# A nanobody against a dinitrogenase iron-molybdenum cofactor biosynthesis domain

This site posed a problem of mixed chemistry. Lysines, acidic residues and nonpolar side chains lay close together across helices, strands and loops, so a binder had to cover greasy surface without stranding polar groups away from water. The target was a dinitrogenase iron-molybdenum cofactor biosynthesis domain-containing protein from Bacteroidota, possibly a single domain of it, and the binder was a 114-residue nanobody.

Target sequence: MKKRVAIPVTNEQLSEFFGECNHYEIFGIDGKIVDRERMSLPAGTTTSELPGWLEEMGITDVITFRVNPKIIHLFASKKVNLFVGVPVNSPEVLIEEYLQGKLESDEKIIREITYSTKKIDV

Starting nanobody: QVQLVESGGGLVQVGGSLRLSCVVSGSTFSGLKIGWYRQAPGKRREMVADIAGSVFTVYAGSVKGRFTISRDNAKKTSYLQMNNVKPEDTGVYYCRLYYGEEYWGQGTQVTVSS

Computed backbone of the complex, before any changes:
């Protein structure tokens, strides 16, 4: 089975906010890491367009720390697994945790994001 | 190999309740999309409920307010709580996991009797 895992990166780390990254690190997985590439957003792409764009690019999984609840909802209709509340770390650490099945969304962070009256600016 | 096993189906009276379970093995589980679909005889399989990112759920309009999808990551299990069931809820219920590609269980029969 093949997977393409996207990690939004800022300063060599998982970006704190999904829509605020320098680029995406994309890991191709076929039982193990078989490819790694850097992908930049097309100019003028809005955060609301990202779930559809990532799906169109064949991304199967996205790893995030914080992400706007509206964007999480947009992912709900996509064939993309979204991890939310993953602690900030390097892409190398995160992809290894993904491969080992240790990577988990954090329900406390998800509740904070979805229960809060504050909007997270992307 | 990825396997999904549904259970909890059976005969239930109109207005009654039933809880379905789907146990997943052979894959990771946390963070993965998992959903419930159903198929009545002679009809197409339709989405009933889907859970994305452990927080946001999507329901078919016909089951909103009556059915609840949930998950227990430690047990790699999804649940579908069916309340106030109606005759049109009769069918085979399948769970589906997205793990690089789609995986389906064998299904569990739910029959609503008046």
């Amino acid at each position: 089975m093949k997977k393409r895992v996207a990690i939004p990166v800022t300063n060599e780390q998982l970006s704190e906010f999904f829509g605020e990254c320098n680029h995406y690190e994309i890991f191709g997985i076929d039982g193990k890491i078989v490819d790694r590439e850097r992908m930049s957003l097309p100019a003028g792409t809005t955060t609301s367009e990202l779930p559809g764009w990532l799906e169109e690019m064949g991304i199967t999984d996205v790893i995030t720390f914080r992400v706007n609840p509206k964007i999480i909802h947009l992912f709900a209709s996509k064939k993309v697994n979204l991890f939310v509340g993953v602690p900030v770390n390097s892409p190398e650490v995160l992809i290894e945790e993904y491969l080992q099945g240790k990577l988990e969304s954090d329900e406390k962070i998800i509740r904070e994001i979805t229960y809060s009256t504050k909007k997270i600016d992307v | 190999q990825v396997q999904l096993v549904e259970s909890g189906g059976g005969l239930v009276q109109v207005g009654g309740s039933l809880r379905l379970s789907c146990v997943v093995s052979g894959s990771t589980f946390s963070g993965l999309k998992i959903g419930w679909y159903r198929q009545a005889p002679g009809k197409r399989r339709e989405m009933v409920a889907d859970i994305a990112g452990s927080v946001f759920t999507v329901y078919a309009g016909s089951v909103k307010g009556r059915f609840t999808i949930s998950r227990d990551n430690a047990k790699k299990t999804s649940y579908l709580q069916m309340n106030n069931v109606k005759p049109e809820d009769t069918g085979v219920y399948y769970c589906r996991l997205y793990y690089g590609e789609e995986y389906w269980g064998q299904g569990t029969q739910v029959t609503v009797s008046s």

All structures and binding outcomes here were computed, and none was measured. Residues are numbered sequentially along each chain, without an antibody numbering scheme. Every change was made in the binder and compared with the running best, which was initially the starting nanobody. Both chains had a tyrosine at position 98.

## CDR3 and CDR1 around target N81

Y98N, in CDR3, was predicted to render the binder less potent than the running best. The tyrosine had rested against target T60, K79 and N81 and hydrogen-bonded to the K79 backbone. Asparagine kept only the bond from its own backbone to N81. Binder V58 and E102 picked up contacts with target A76 and K79, but these apparently did not make up for the ring.

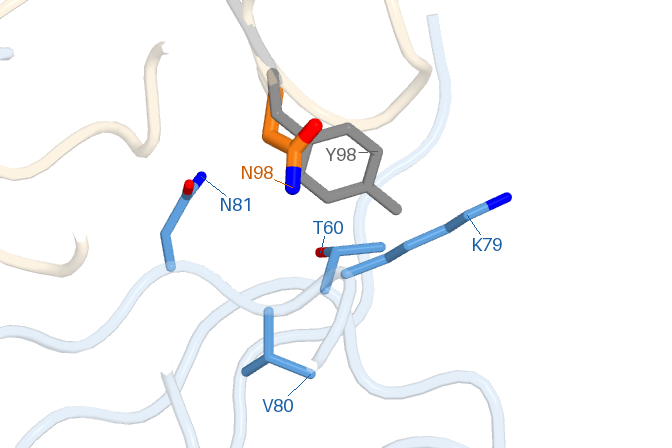
Binder Y98N beside target T60, K79, V80 and N81, with the old side chain gray, the new one orange and target residues blue. The close-ups each come from a single predicted structure, whose polar contacts are dashed; the discussion ignores those that don't recur across predictions.

For L32Y, in CDR1, the computed comparison with the running best came out worse. Leucine had lain against target N81 and F83. Tyrosine kept N81 and formed a hydrogen bond to target K3, but gave up F83. The nonpolar fit against that phenyl ring may have been worth more than the new polar contact.

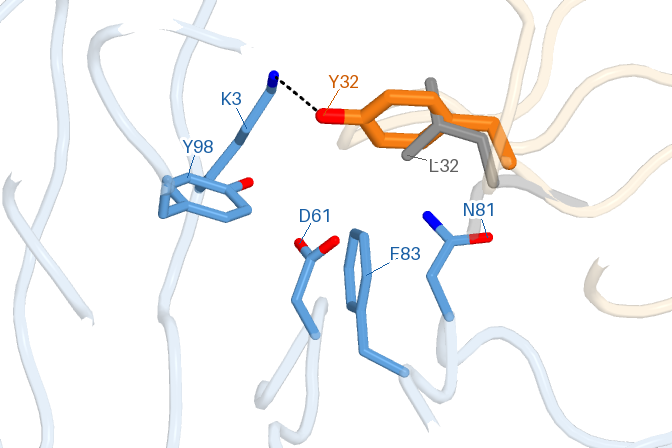
Binder L32Y with target K3, D61, N81, F83 and Y98.

As a result of E102S, in CDR3, much of the predicted affinity was lost. The glutamate had only grazed target K79, and the serine variant could not be placed reliably on the target. Attraction between the acid and this lysine-rich surface may have mattered more than so light a contact suggested.

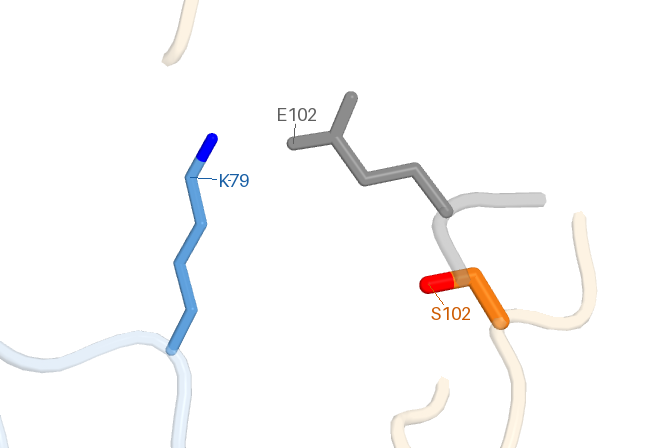
Binder E102S with target K79.

G100L, also in CDR3, left the binder about as potent as the running best in the prediction. Glycine had sat at the fringe of target K2, K3 and T60, whereas leucine leaned on target Y98. Binder Y99 gained hydrogen bonds with target K3 and Y98, and binder Y98 reached target M1 but lost its bond to the K79 backbone. Binder S30 and V55 also came away from target E104 and I110. Gains and losses seemed to cancel, and the change was not kept.

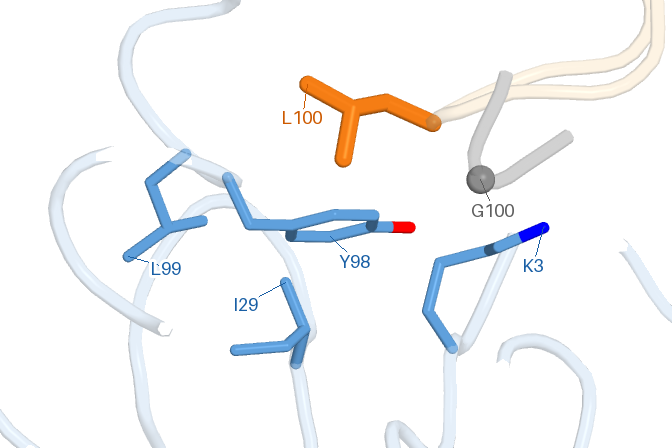
Binder G100L with target K3, I29, Y98 and L99, the old binder overlaid on the new pose.

Set against the running best, G31S in CDR1 was predicted to be far worse. The glycine had lain close to target N81, L82, F83 and S105 with little direct contact. With serine there was no dependable model of the complex. Even a small side chain may have crowded the strand, or the loop may have needed a backbone shape that glycine adopts most easily.

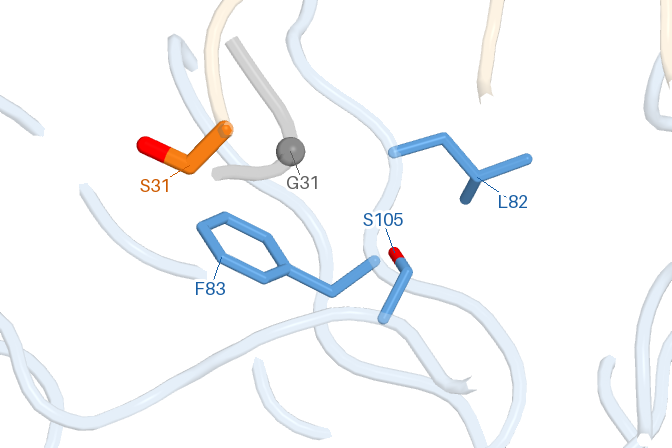
Binder G31S with target L82, F83 and S105.

## CDR3 near the target's N-terminus and K79

With Y99Q, in CDR3, predicted affinity fell. Tyrosine had lain against target K3, and glutamine touched both K3 and M1, so the contacts alone did not explain the loss. A flat, rigid ring may have covered the lysine's hydrocarbon stem better than a flexible amide could.

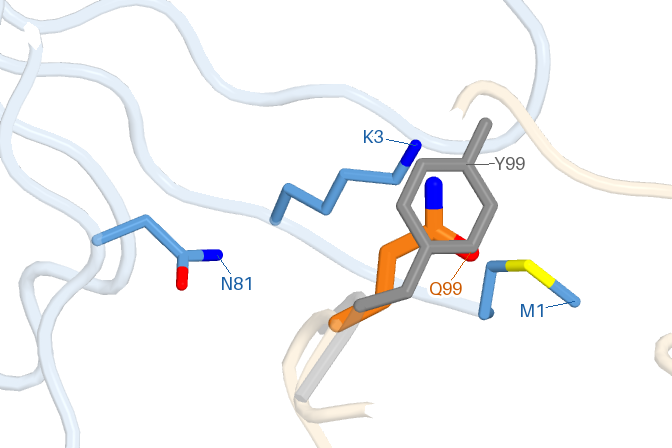
Binder Y99Q with target M1, K3 and N81.

G100A was expected to make the binder much less potent than the running best. It added a methyl group to the CDR3 glycine near target K2, K3 and T60, and the resulting complex was too uncertain to interpret. Since the larger leucine had been tolerated here, neither simple crowding nor a strict need for glycine accounted for the result.

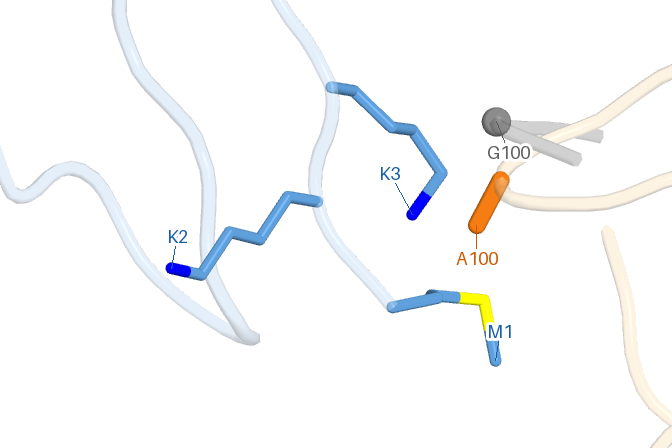
Binder G100A with target M1, K2 and K3, the variant overlaid on the earlier design's pose.

Y98H, in CDR3, compared unfavorably with the running best in the modelling. Like tyrosine, histidine touched target K79 and N81 and kept the hydrogen bonds to both. It added contact with V80 and exchanged packing against T60 for a bond to that residue's backbone. These contacts gave no clear reason for the decline, though a smaller, more polar ring may have covered the patch less well.

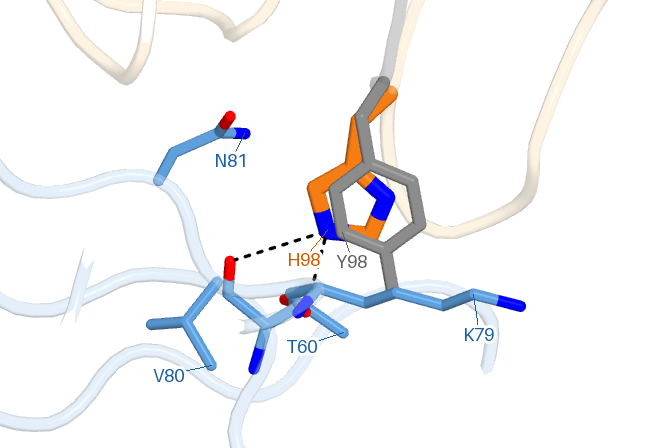
Binder Y98H with target T60, K79, V80 and N81.

## CDR1 beside target F83

L32A, in CDR1, brought a large loss of predicted affinity. No trustworthy binding pose emerged for the variant. A methyl group was probably too short to fill the space that leucine had occupied against target N81 and F83.

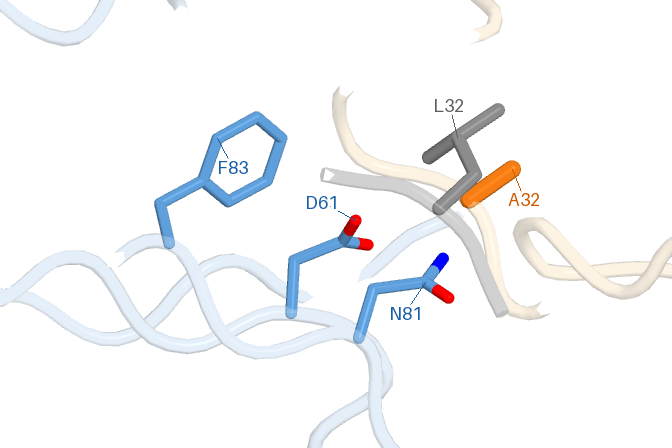
Binder L32A with target D61, N81 and F83, the variant overlaid on the earlier design's pose.

L32H, at the same position, was predicted to leave the binder less potent than the running best. Histidine hydrogen-bonded to target N81 and touched target Y98, while binder Y99 gained a bond to target K3. As with tyrosine, however, leucine's contact with F83 disappeared, and the added polar interactions did not seem to replace it.

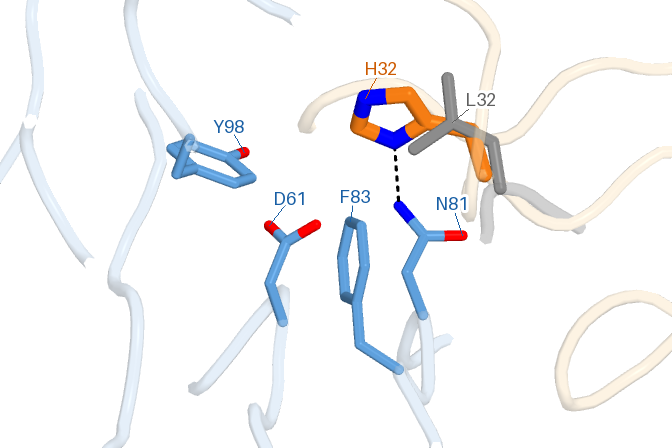
Binder L32H with target D61, N81, F83 and Y98.

For G31N, in CDR1, the prediction was far worse than for the running best. The variant had no well-defined placement on the target. Asparagine often adopts backbone shapes typical of glycine, so the result hinted that lack of room beside target L82 and F83 was part of the difficulty.

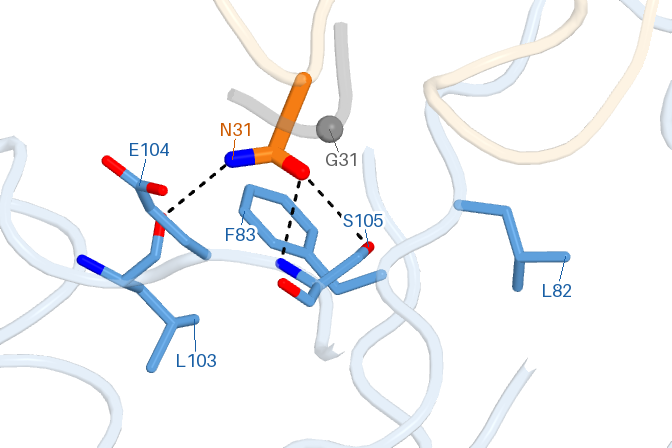
Binder G31N with target L82, F83, L103, E104 and S105.

## The loops facing target residues 72 to 83

As a result of G53Y, in CDR2, a great deal of predicted affinity was gained. Glycine had only brushed target L82. Tyrosine settled against target I72, F75, A76, N81 and L82 and hydrogen-bonded to the backbones of F75 and V80. Binder K33 and F56 also gained contact with target A76, although binder V55 left target I110. The ring appeared to fill a largely nonpolar recess between helix and strand, where the backbone offered partners for its hydroxyl. This variant became the running best, and the change was carried forward.

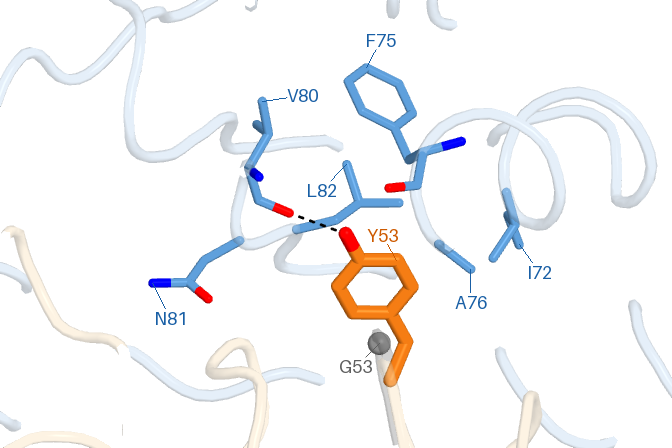
Binder G53Y with target I72, F75, A76, V80, N81 and L82.

G31F, in CDR1, was predicted to render the binder far less potent than the running best. In that design, G31 formed a main-chain hydrogen bond with the backbone of target L82. The phenylalanine variant, like the serine and asparagine ones, yielded no credible complex. Such a close approach of the backbones probably left no space for a side chain.

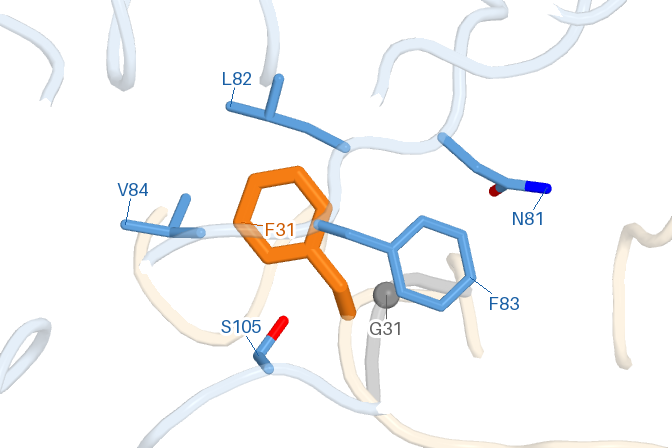
Binder G31F with target N81, L82, F83, V84 and S105, the variant overlaid on the earlier design's pose.

Y98I, in CDR3, fell far short of the running best in the computed comparison. Isoleucine retained the bond from its backbone to target N81 but lost tyrosine's packing against K79 and N81. Nonpolar character alone was apparently insufficient, and the branched side chain may have lacked the reach and flat face of the ring.

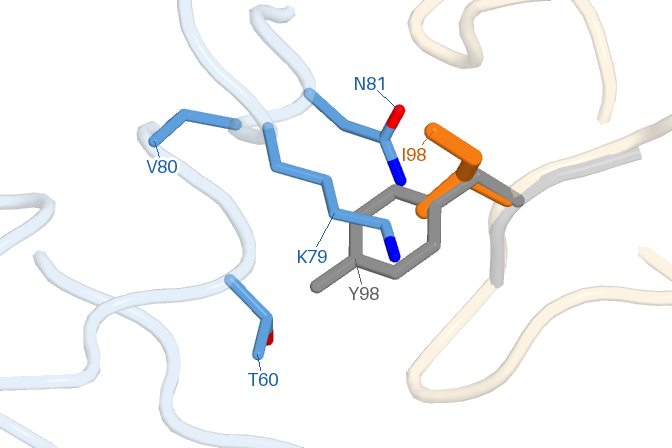
Binder Y98I with target T60, K79, V80 and N81.

With Y99R, in CDR3, predicted affinity dropped steeply. Tyrosine had by now been lying against both target K3 and target Y98, whereas the arginine variant's position on the target remained uncertain. Like glutamine, arginine removed the aromatic ring. It also brought positive charge near target K2 and K3, which could explain the larger penalty.

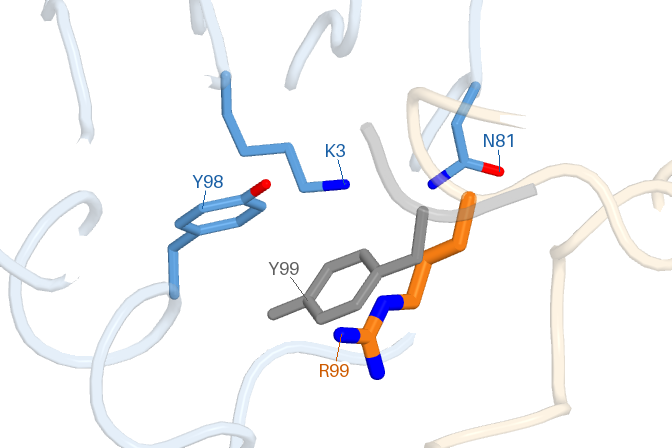
Binder Y99R with target K3, N81 and Y98.

Y98T, in CDR3, was expected to make the binder less potent than the running best. Threonine again preserved only the bond from its backbone to target N81, leaving K79 and N81 without the ring's cover, while binder Y103 gained a contact with target M1. The contacts did not make clear why threonine cost less than isoleucine.

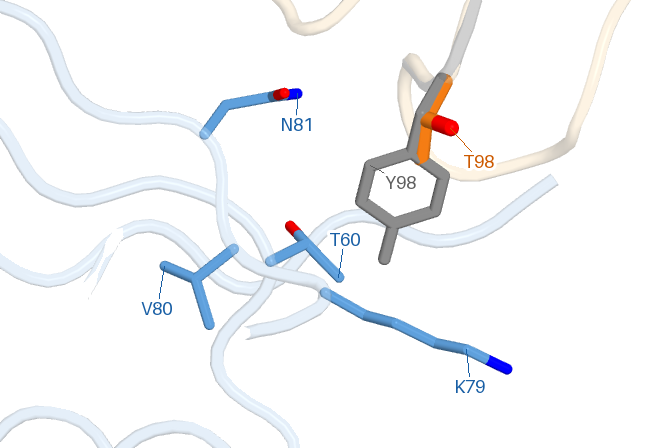
Binder Y98T with target T60, K79, V80 and N81.

## The I72 helix and the F83 patch

For F56S, in CDR2, the computed comparison with the running best came out better. Phenylalanine had pressed against target I72, H73 and A76, while serine only skimmed H73 and A76. Binder V55 also lost a contact with target T114. The reduced contact did not explain the gain, although with binder Y53 already against this helix, a neighboring ring may have been redundant or crowded. The change was kept, and this variant became the running best.

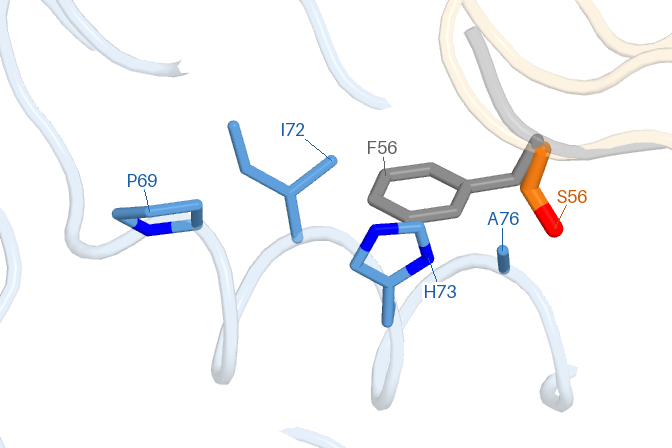
Binder F56S with target P69, I72, H73 and A76.

As a result of L32N, in CDR1, predicted affinity was sharply reduced. Asparagine stayed against target N81 but lost leucine's contact with F83. Binder T28 also lost its packing against target G101 and its hydrogen bonds to E104 and the L103 backbone. Binder Y98 regained a bond to the target K79 backbone, with little apparent benefit. Leucine may therefore have helped seat the rest of CDR1.

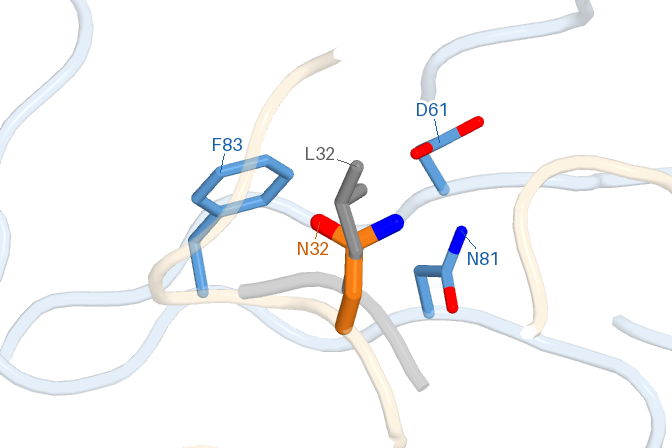
Binder L32N with target D61, N81 and F83.

## The whole interface

The best design overall carried G53Y/F56S. It was predicted to bind far better than the starting nanobody, and its interface was modelled with confidence.

Final nanobody: QVQLVESGGGLVQVGGSLRLSCVVSGSTFSGLKIGWYRQAPGKRREMVADIAYSVSTVYAGSVKGRFTISRDNAKKTSYLQMNNVKPEDTGVYYCRLYYGEEYWGQGTQVTVSS

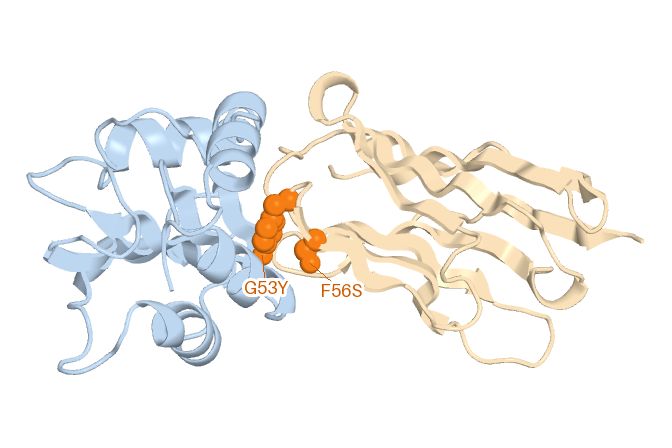
The final complex, with the target pale blue, the binder pale orange and the side chains that differ from the start shown as orange spheres.

The predictions favored a binder anchored on and beside the target strand from V80 to F83. Binder G31 bonded to the L82 backbone, and the backbones of binder K33 and Y98 bonded to N81. The K33 side chain reached the backbone of target F75, A76 and K78. Around this core, binder T28, F29 and S30 hydrogen-bonded to the target loop from L103 to S105, and binder S54 and framework N73 bonded to target E107. Binder E101 and E102 formed salt bridges with target K2 and K79. Among these supporting residues only E102 was varied, so the importance of the others was inferred from the model.

At the binder positions tested, the predictions favored tyrosine at 53 to fill the recess between helix and strand, with a small serine at 56 beside it. They favored glycine at 31, nonpolar leucine at 32 against target F83, tyrosines at 98 and 99 against target K79 and K3, and an acid at 102. Position 100 accepted glycine or leucine but not alanine. They argued against adding a side chain at 31, shortening 32 or making it polar, replacing either of these CDR3 tyrosines, and adding positive charge or removing negative charge near the target's lysines.